Researcher: Which surface of the Pedobacter urease accessory protein UreE does this nanobody cover?

Target: MIKVDRVIANLYDDAKSYSNCKIDVLQLEWYDTTKRILRMLTDGGREIAIHHLAQDQLFHGDILHQEGKNIIVVQIIPGPCIVFQPLSFKDMAIVCFEIGNKHIPVFINKDKEVIIAFEEPLYQFLKRGGFKPRKEDRIIERTSTLMIHKWSSSGQVISLASK

Starting nanobody: QVQLQESGGGLVQAGGSLRLSCAASGRISIYQTMGWYRQAPGKERELVATISSDGDTDYADSVRGRFTIARDNAKNTVYLQMNSLNPEDTAVYYCNAEFKWVRTGLSVNYWGQGTQVTVSS

Predicted complex (target, then binder):
């Protein structure tokens, strides 16, 4: 059994360093990405015990374990999401603040779409608010995730900018 | 755990048809490429057909016009319709699913256990 309390790296930060590695995949549902305790099997049949990760959430491409050239990597399974595009910058700020206050992870992609895990009450809430939400299956990537950190830490800011 | 389960193989007369199915335990929409390969006794495994997540297909020259690959994301299944079979099509047929970590150049491949297709003259 492999015990994991920290993510080693993410493939999207430096894929070249892992180009000669054999990849074993831990397939993870989006609703399990924030759980503090998980026990799961990889695709290769290895048992993983995740316990109190140093980070708040697991992301697609996270490397959980390395033994020489063998790595275990998180693959987020596409799941039902609420997808909508606020019409103004002010509405984007307000809705992301309101959803964030509910402790629901908020994701924003390059097309200014807000993406959150599907829940019927939240869908109806957004529909009543005039946001015209859609239900779509999505893979939520780290670069589209908003994170809020305590101000005592510098350099732990996720960039939302694209080139 | 990813599982690919082939079915639909068997014995068929030359000129006949078979439809192979590959059922996946997970969502096939995450795989950029799914496909069928075959291996005859004493030969290397060879590509038969592929289908991309966008529905683009490609076929080996030896099967073009006779075989059709299709994917049904709702049923998490990929099909291979094999028509006008001849004895040279006799092989174990394997389902393959490829997940690419987009923009990284890295990929993983998953294989089924295979299903025997035998074409008698």
């Amino acid at each position: 059994m492999i015990k994991v309390d920290r993510v080693i790296a993410n493939l999207y930060d430096d894929a070249k360093s892992y180009s000669n590695c054999k990849i074993d995949v831990l397939q993870l549902e989006w609703y399990d990405t924030t759980k503090r305790i998980l026990r799961m099997l990889t695709d290769g049949g290895r048992e993983i015990a995740i316990h109190h990760l140093a980070q708040d959430q697991l992301f697609h491409g996270d490397i959980l374990h390395q033994e020489g050239k063998n790595i275990i990597v998180v693959q987020i399974i596409p799941g039902p999401c609420i997808v909508f595009q606020p019409l103004s910058f002010k509405d984007m700020a307000i809705v992301c603040f309101e959803i964030g206050n509910k402790h629901i992870p908020v994701f924003i992609n390059k097309d200014k779409e807000v993406i959150i895990a599907f829940e019927e009450p939240l869908y109806q809430f957004l529909k009543r608010g005039g946001f015209k939400p859609r239900k779509e299956d999505r893979i939520i990537e780290r670069t589209s995730t908003l994170m809020i950190h305590k101000w005592s830490s510098s350099g732990q800011v996720i960039s939302l900018a694209s080139k | 755990q990813v599982q690919l389960q082939e079915s639909g193989g068997g014995l068929v007369q030359a000129g006949g048809s078979l439809r192979l199915s590959c059922a996946a335990s997970g969502r096939i929409s995450i795989y950029q490429t799914m496909g069928w390969y075959r291996q005859a006794p004493g030969k290397e495994r060879e590509l038969v057909a592929t289908i991309s997540s966008d529905g683009d297909t490609d076929y080996a020259d030896s099967v073009r016009g006779r075989f059709t690959i299709a994917r049904d994301n709702a049923k998490n299944t990929v099909y291979l319709q094999m028509n006008s079979l001849n004895p040279e099509d006799t092989a174990v047929y394997y389902c393959n699913a490829e997940f690419k970590w987009v923009r990284t150049g890295l990929s993983v491949n998953y294989w089924g256990q295979g299903t025997q297709v035998t074409v008698s003259s």

Modeller: Its CDR3 lies across a hydrophobic patch of helix and strand residues, including target L11, Y12, I23, V25 and V73, while CDR1 reaches target P78. Target D43 and E141 offer charged partners. Every structure here, and every rise or fall in binding, is a computational estimate rather than a measurement. Residues belong to the binder unless marked as the target's.

Researcher: Good or bad for binding: L106M+Y110N?

Modeller: Bad, by prediction. In the starting design, our first reference, CDR3's L106 rests against target L11, S19 and I23, and Y110 hydrogen-bonds to target D43. The variant cannot be placed reliably, so disruption of those contacts is only an inference.

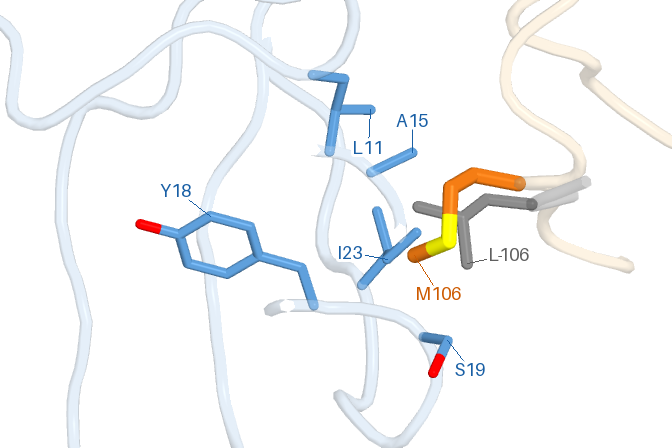
L106M, with the old side chain gray, the new one orange, and target L11, S19 and I23 among the blue residues. These views use one predicted model apiece and draw its polar contacts as dashes; the text follows the consensus of the predictions, so the two can differ.

Researcher: If the reference acquires Y31W+F99I+R103I, which way does binding move?

Modeller: Downward, the model suggests. Y31 in CDR1 only grazes target Q27, but in CDR3, F99 meets target H60 and Q75, and R103 forms a salt bridge with target E141. The new arrangement is uncertain; losing that ring and charge may matter.

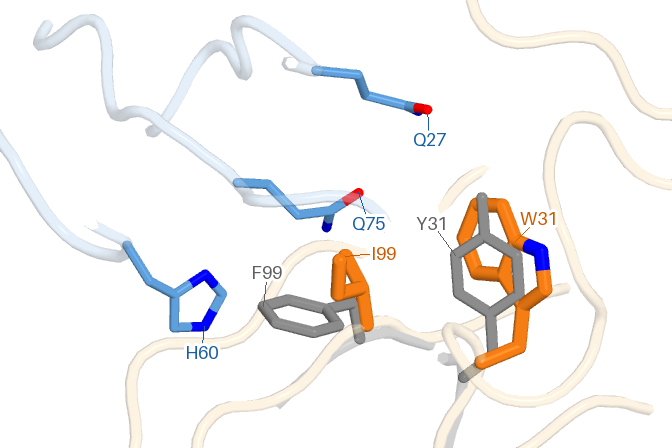
F99I and Y31W overlaid on the earlier pose, with target Q27, H60 and Q75.

Researcher: Is V102I+L106R worth synthesizing for tighter binding?

Modeller: No, it is predicted to bind far worse. V102 in CDR3 just brushes target Y12, while L106 occupies the hydrophobic patch. Arginine's charge probably suits that patch poorly, though no dependable structure shows it.

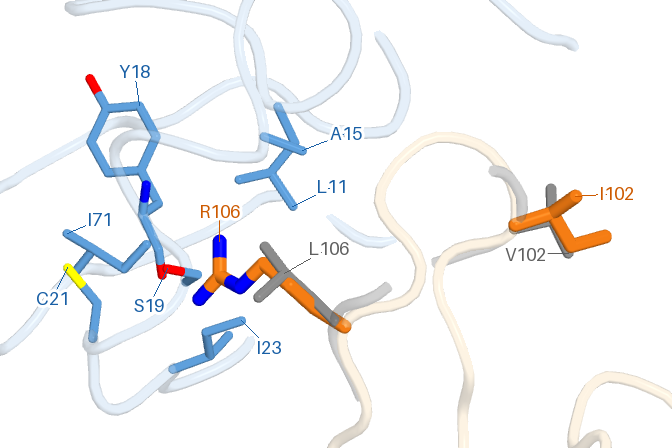
L106R and V102I overlaid on the earlier pose, with target L11, S19 and I23.

Researcher: Is I28T+S29F+I30A a poorer binder than the reference?

Modeller: No, it is a better predicted binder and becomes the reference. In CDR1, T28 gains light contact with target Q27, Q75 and P78, position 29 stays unengaged, and A30 gives up target P78. Neighbouring Y31 now leans on that proline and hydrogen-bonds to the backbone of target D137. The loop may settle better, although V2 loses target D43 and V108 loses target I23.

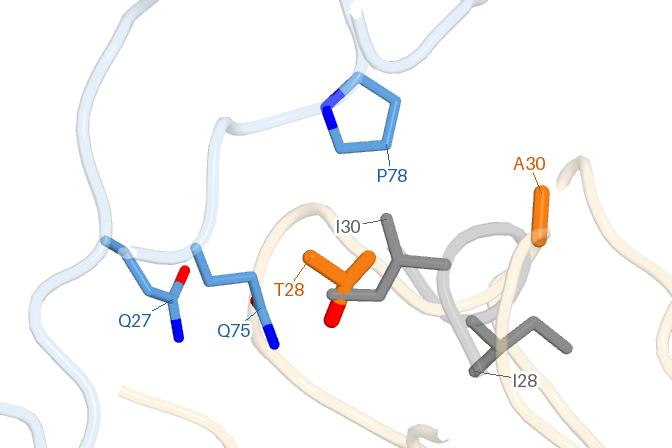
I30A and I28T, the old binder overlaid on the new pose, with target Q27, Q75 and P78.

Researcher: Is binding preserved, improved or reduced following R27L+L106I?

Modeller: Improved, as computed, and both carry forward. In CDR1, L27 only skims target Q27, surrendering arginine's current salt bridge to target E29 and contact with target I77. However, T28 takes over that contact, and G26 gains a backbone hydrogen bond to target Q27. I106 keeps target L11, A15 and Y18 but loses target S19. Neither mutation can be credited alone.

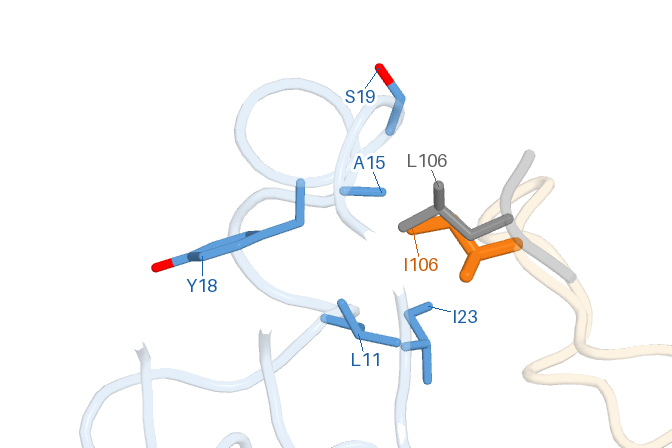
L106I with target L11, A15, Y18, S19 and I23.

Researcher: Does L27R+Q32D favour or disfavour binding?

Modeller: It favours predicted binding, making this the reference. The restored R27 goes beyond leucine's light touch, lying against target Q27 and forming a salt bridge with target D43. Framework V2 gains a backbone hydrogen bond with that aspartate, and Q1 meets target G44. Position 32 in CDR1, previously unengaged, grazes target Q75. The network around the acidic loop plausibly explains the gain.

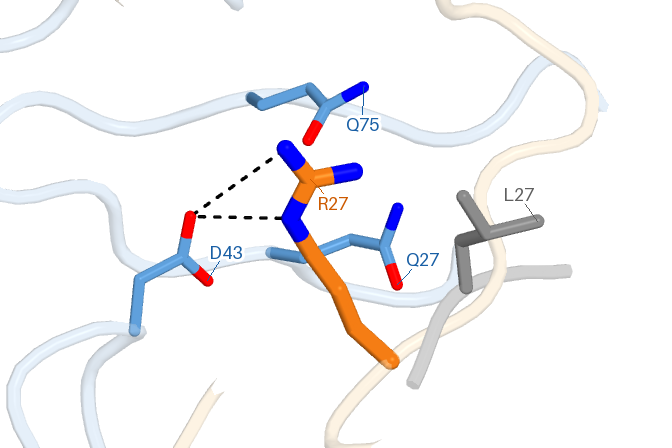
L27R with target Q27, D43 and Q75.

Researcher: Is D32L+S107M good or bad for binding?

Modeller: Very bad, in the model. L32 loses the faint contact with target Q75, while CDR3's M107, like serine, only brushes target I23. Those small changes explain little, but Q1 and V2 also release target G44 and D43, suggesting an indirect cost.

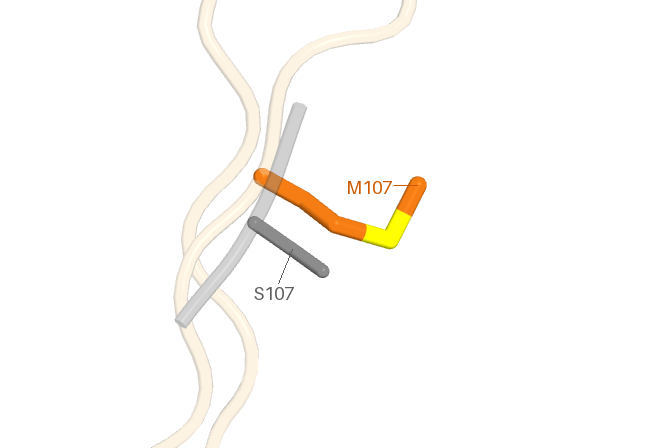
S107M, with no target residue close enough to be drawn.

Researcher: Suppose the reference acquires Y31V+F99N. Where does binding go?

Modeller: Steeply downward, by prediction. Y31 covers target I77 and P78, and F99 covers target H60 and Q75. No trustworthy pose emerges, but smaller side chains presumably cannot replace those broad aromatic faces.

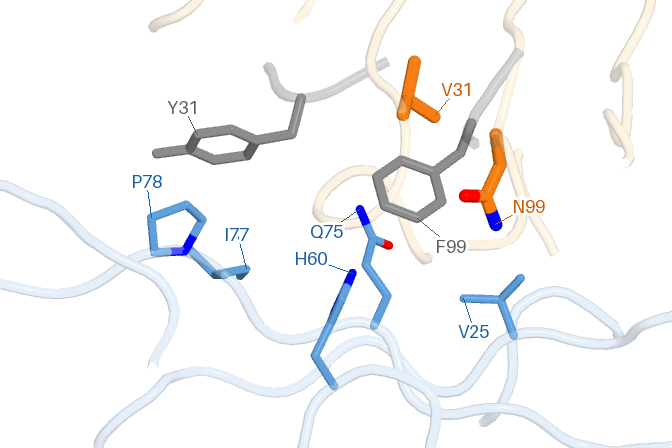
F99N and Y31V overlaid on the earlier pose, with target H60, Q75, I77 and P78.

Researcher: For tighter binding, is Y31G+R103H+Y110S worth making?

Modeller: No, expect much weaker binding. None of the new residues holds a steady contact. Position 31 loses target I77 and P78, position 103 its salt bridge to target E141, and position 110 its hydrogen bond to target D43.

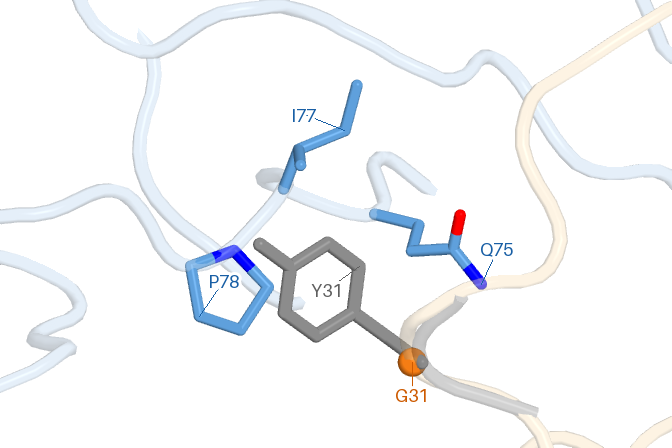
Y31G with target Q75, I77 and P78.

Researcher: Does Y31R+R103L+T104V make a poorer binder than the reference?

Modeller: Yes, far poorer as modelled. The Y31 ring goes, and leucine cannot pair with the charge of target E141. CDR3's T104 nestles against target L11, Y12 and A15; whether valine fits there is unclear, because the variant's placement is unresolved.

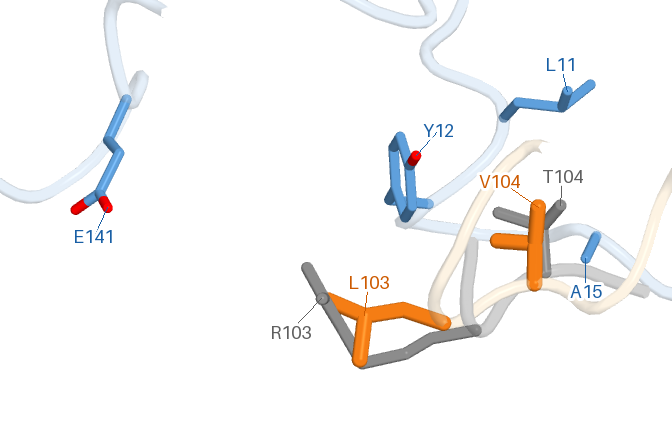
T104V and R103L with target L11, Y12, A15 and E141.

Researcher: Does F99Y+S107P preserve, improve or reduce binding?

Modeller: It greatly reduces predicted binding. Tyrosine adds a hydroxyl where F99 meets target H60 and Q75. S107 hardly reaches target I23, but proline restricts the backbone and could distort CDR3. Without a reliable pose, either explanation is tentative.

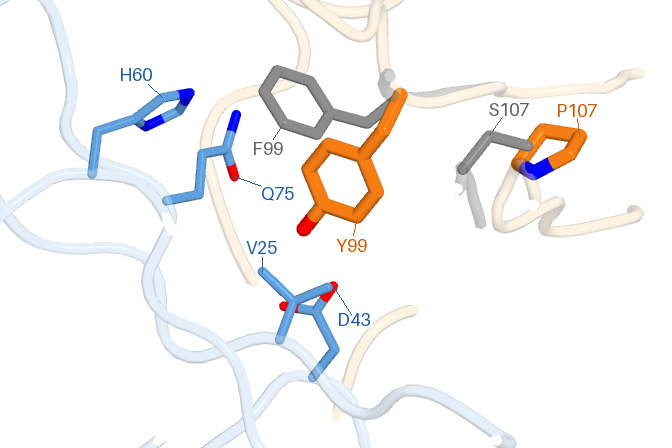
F99Y and S107P overlaid on the earlier pose, with target V25, H60 and Q75.

Researcher: Comment on whether R27Y+Y110N favours binding.

Modeller: It strongly disfavours computed binding. R27 and Y110 both hold target D43, through a salt bridge and a hydrogen bond respectively. Removing one's charge and shortening the other may release that loop, though the new contacts cannot be established.

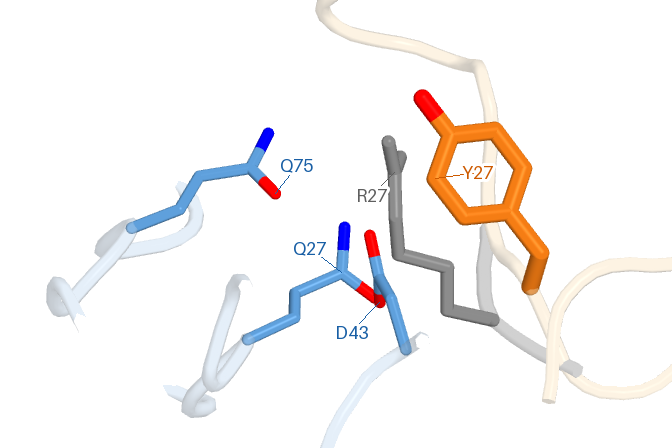
R27Y overlaid on the earlier pose, with target Q27, D43 and Q75.

Researcher: With V102I+Y110E added, which direction would binding move?

Modeller: Far downward, the prediction says. V102 now hydrogen-bonds to target Y12 through its backbone, which isoleucine could also do. Glutamate would replace Y110's hydrogen bond with a negative charge beside target D43. Repulsion is plausible, but the geometry is uncertain.

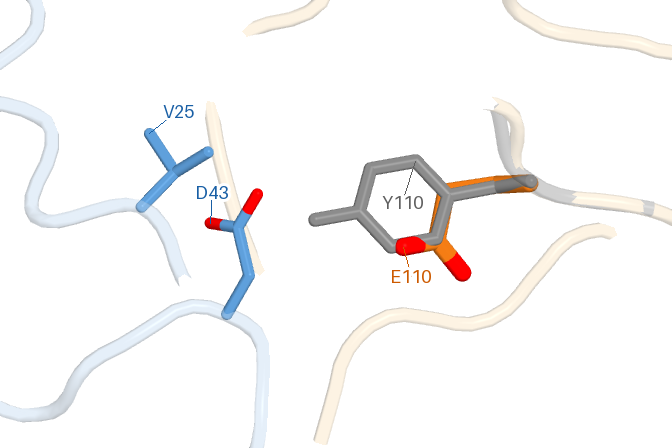
Y110E overlaid on the earlier pose, with target V25 and D43.

Researcher: Is Y31L+V108T worth synthesizing to gain affinity?

Modeller: No, modelled binding is far worse. The nanobody shifts, carrying position 31 from target I77 and P78 to target L11, Y12 and I23. In CDR3, the more polar T108 loses valine's hold on target I23 and V25, and the bond between V2 and target D43 also breaks.

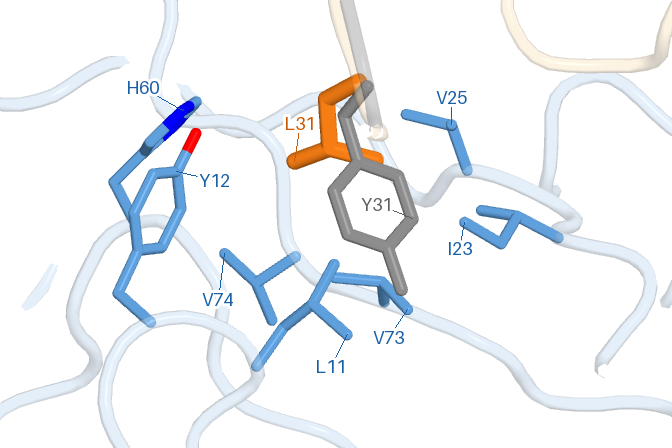
Y31L, the old binder overlaid on the new pose, with target L11, Y12 and I23.

Researcher: Is T28L+V102P+V108T a poorer binder than the reference?

Modeller: Yes, it is predicted to be poorer. Positions 28 and 102 lose their backbone hydrogen bonds to target Q27 and Y12, respectively; proline has no amide hydrogen to donate. T108 only skims target I23 and V25, again suggesting that a hydroxyl suits them poorly.

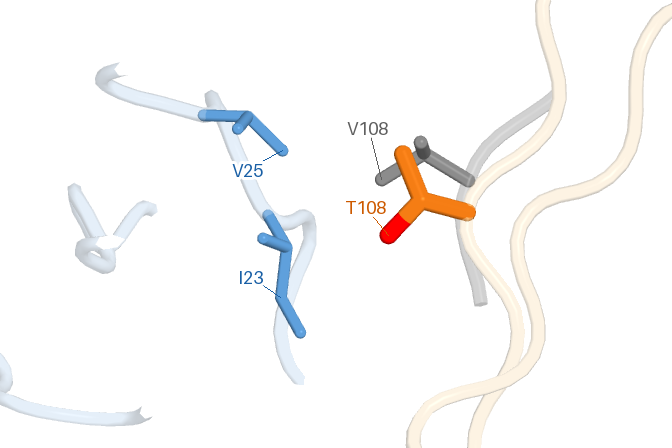
V108T with target I23 and V25.

Researcher: After S107R+V108L, is binding preserved, improved or reduced?

Modeller: Reduced, as computed. R107 loses serine's slight contact with target I23. L108 retains target I23 and V25, but CDR3's W101 loses both, along with its hydrogen bond to the backbone of target V74. The larger leucine may crowd the tryptophan.

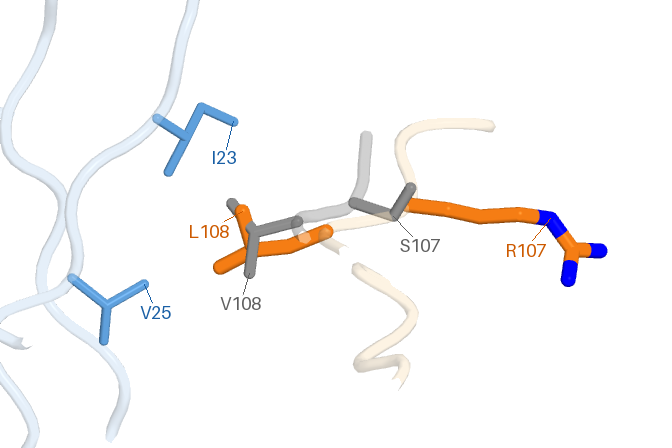
V108L and S107R with target I23 and V25.

Researcher: Does Y31M+F99Y+R103K favour or disfavour binding?

Modeller: It heavily disfavours predicted binding. The pose shifts, and M31 trades target I77 for target Q75. Y99 adds a hydrogen bond to target H60, but K103 sits near the like-charged target K110 instead of pairing with target E141. Keeping a charge evidently need not keep its salt bridge.

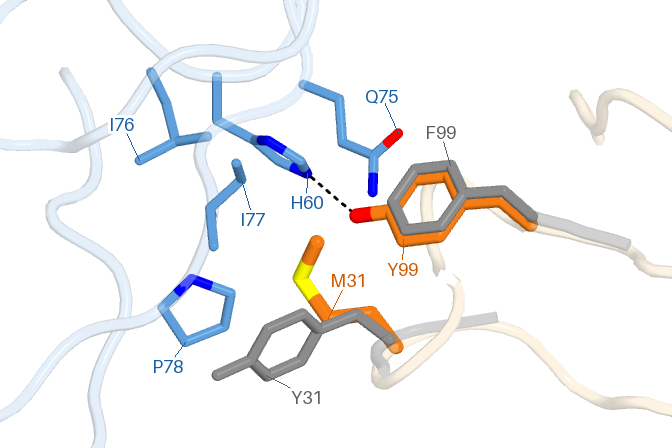
Y31M and F99Y with target H60, Q75, I77 and P78.

Researcher: Which design comes out best overall?

Modeller: The one carrying I28T+S29F+I30A+Q32D+L106I, with R27 restored. It is predicted to bind far better than the start, and its interface is modelled with confidence.

Final sequence: QVQLQESGGGLVQAGGSLRLSCAASGRTFAYDTMGWYRQAPGKERELVATISSDGDTDYADSVRGRFTIARDNAKNTVYLQMNSLNPEDTAVYYCNAEFKWVRTGISVNYWGQGTQVTVSS

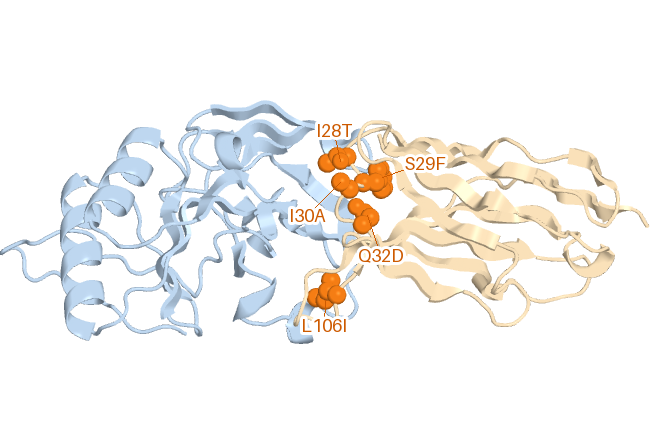
The final complex, target pale blue and binder pale orange, with side chains that differ from the start as orange spheres.

Researcher: What does this target want from a binder?

Modeller: Every variant combines mutations, so individual preferences are inferred. On the hydrophobic patch, the predictions favour a closely fitted CDR3: W101, never itself mutated, with T104, an aliphatic residue such as isoleucine at 106, and valine at 108. They favour aromatic rings nearby, with F99 against target H60 and Q75, and Y31 against target I77 and P78.

For the acidic residues, they favour R27 and Y110 at target D43, supported by the V2 backbone, and R103 at target E141. Backbone hydrogen bonds from T28 and V102 complete the fit.

They argue against charge at 106, polarity or extra bulk at 108, proline at 102 or 107, short polar or acidic residues at 110, and replacing Y31, F99 or R103, even with similar side chains.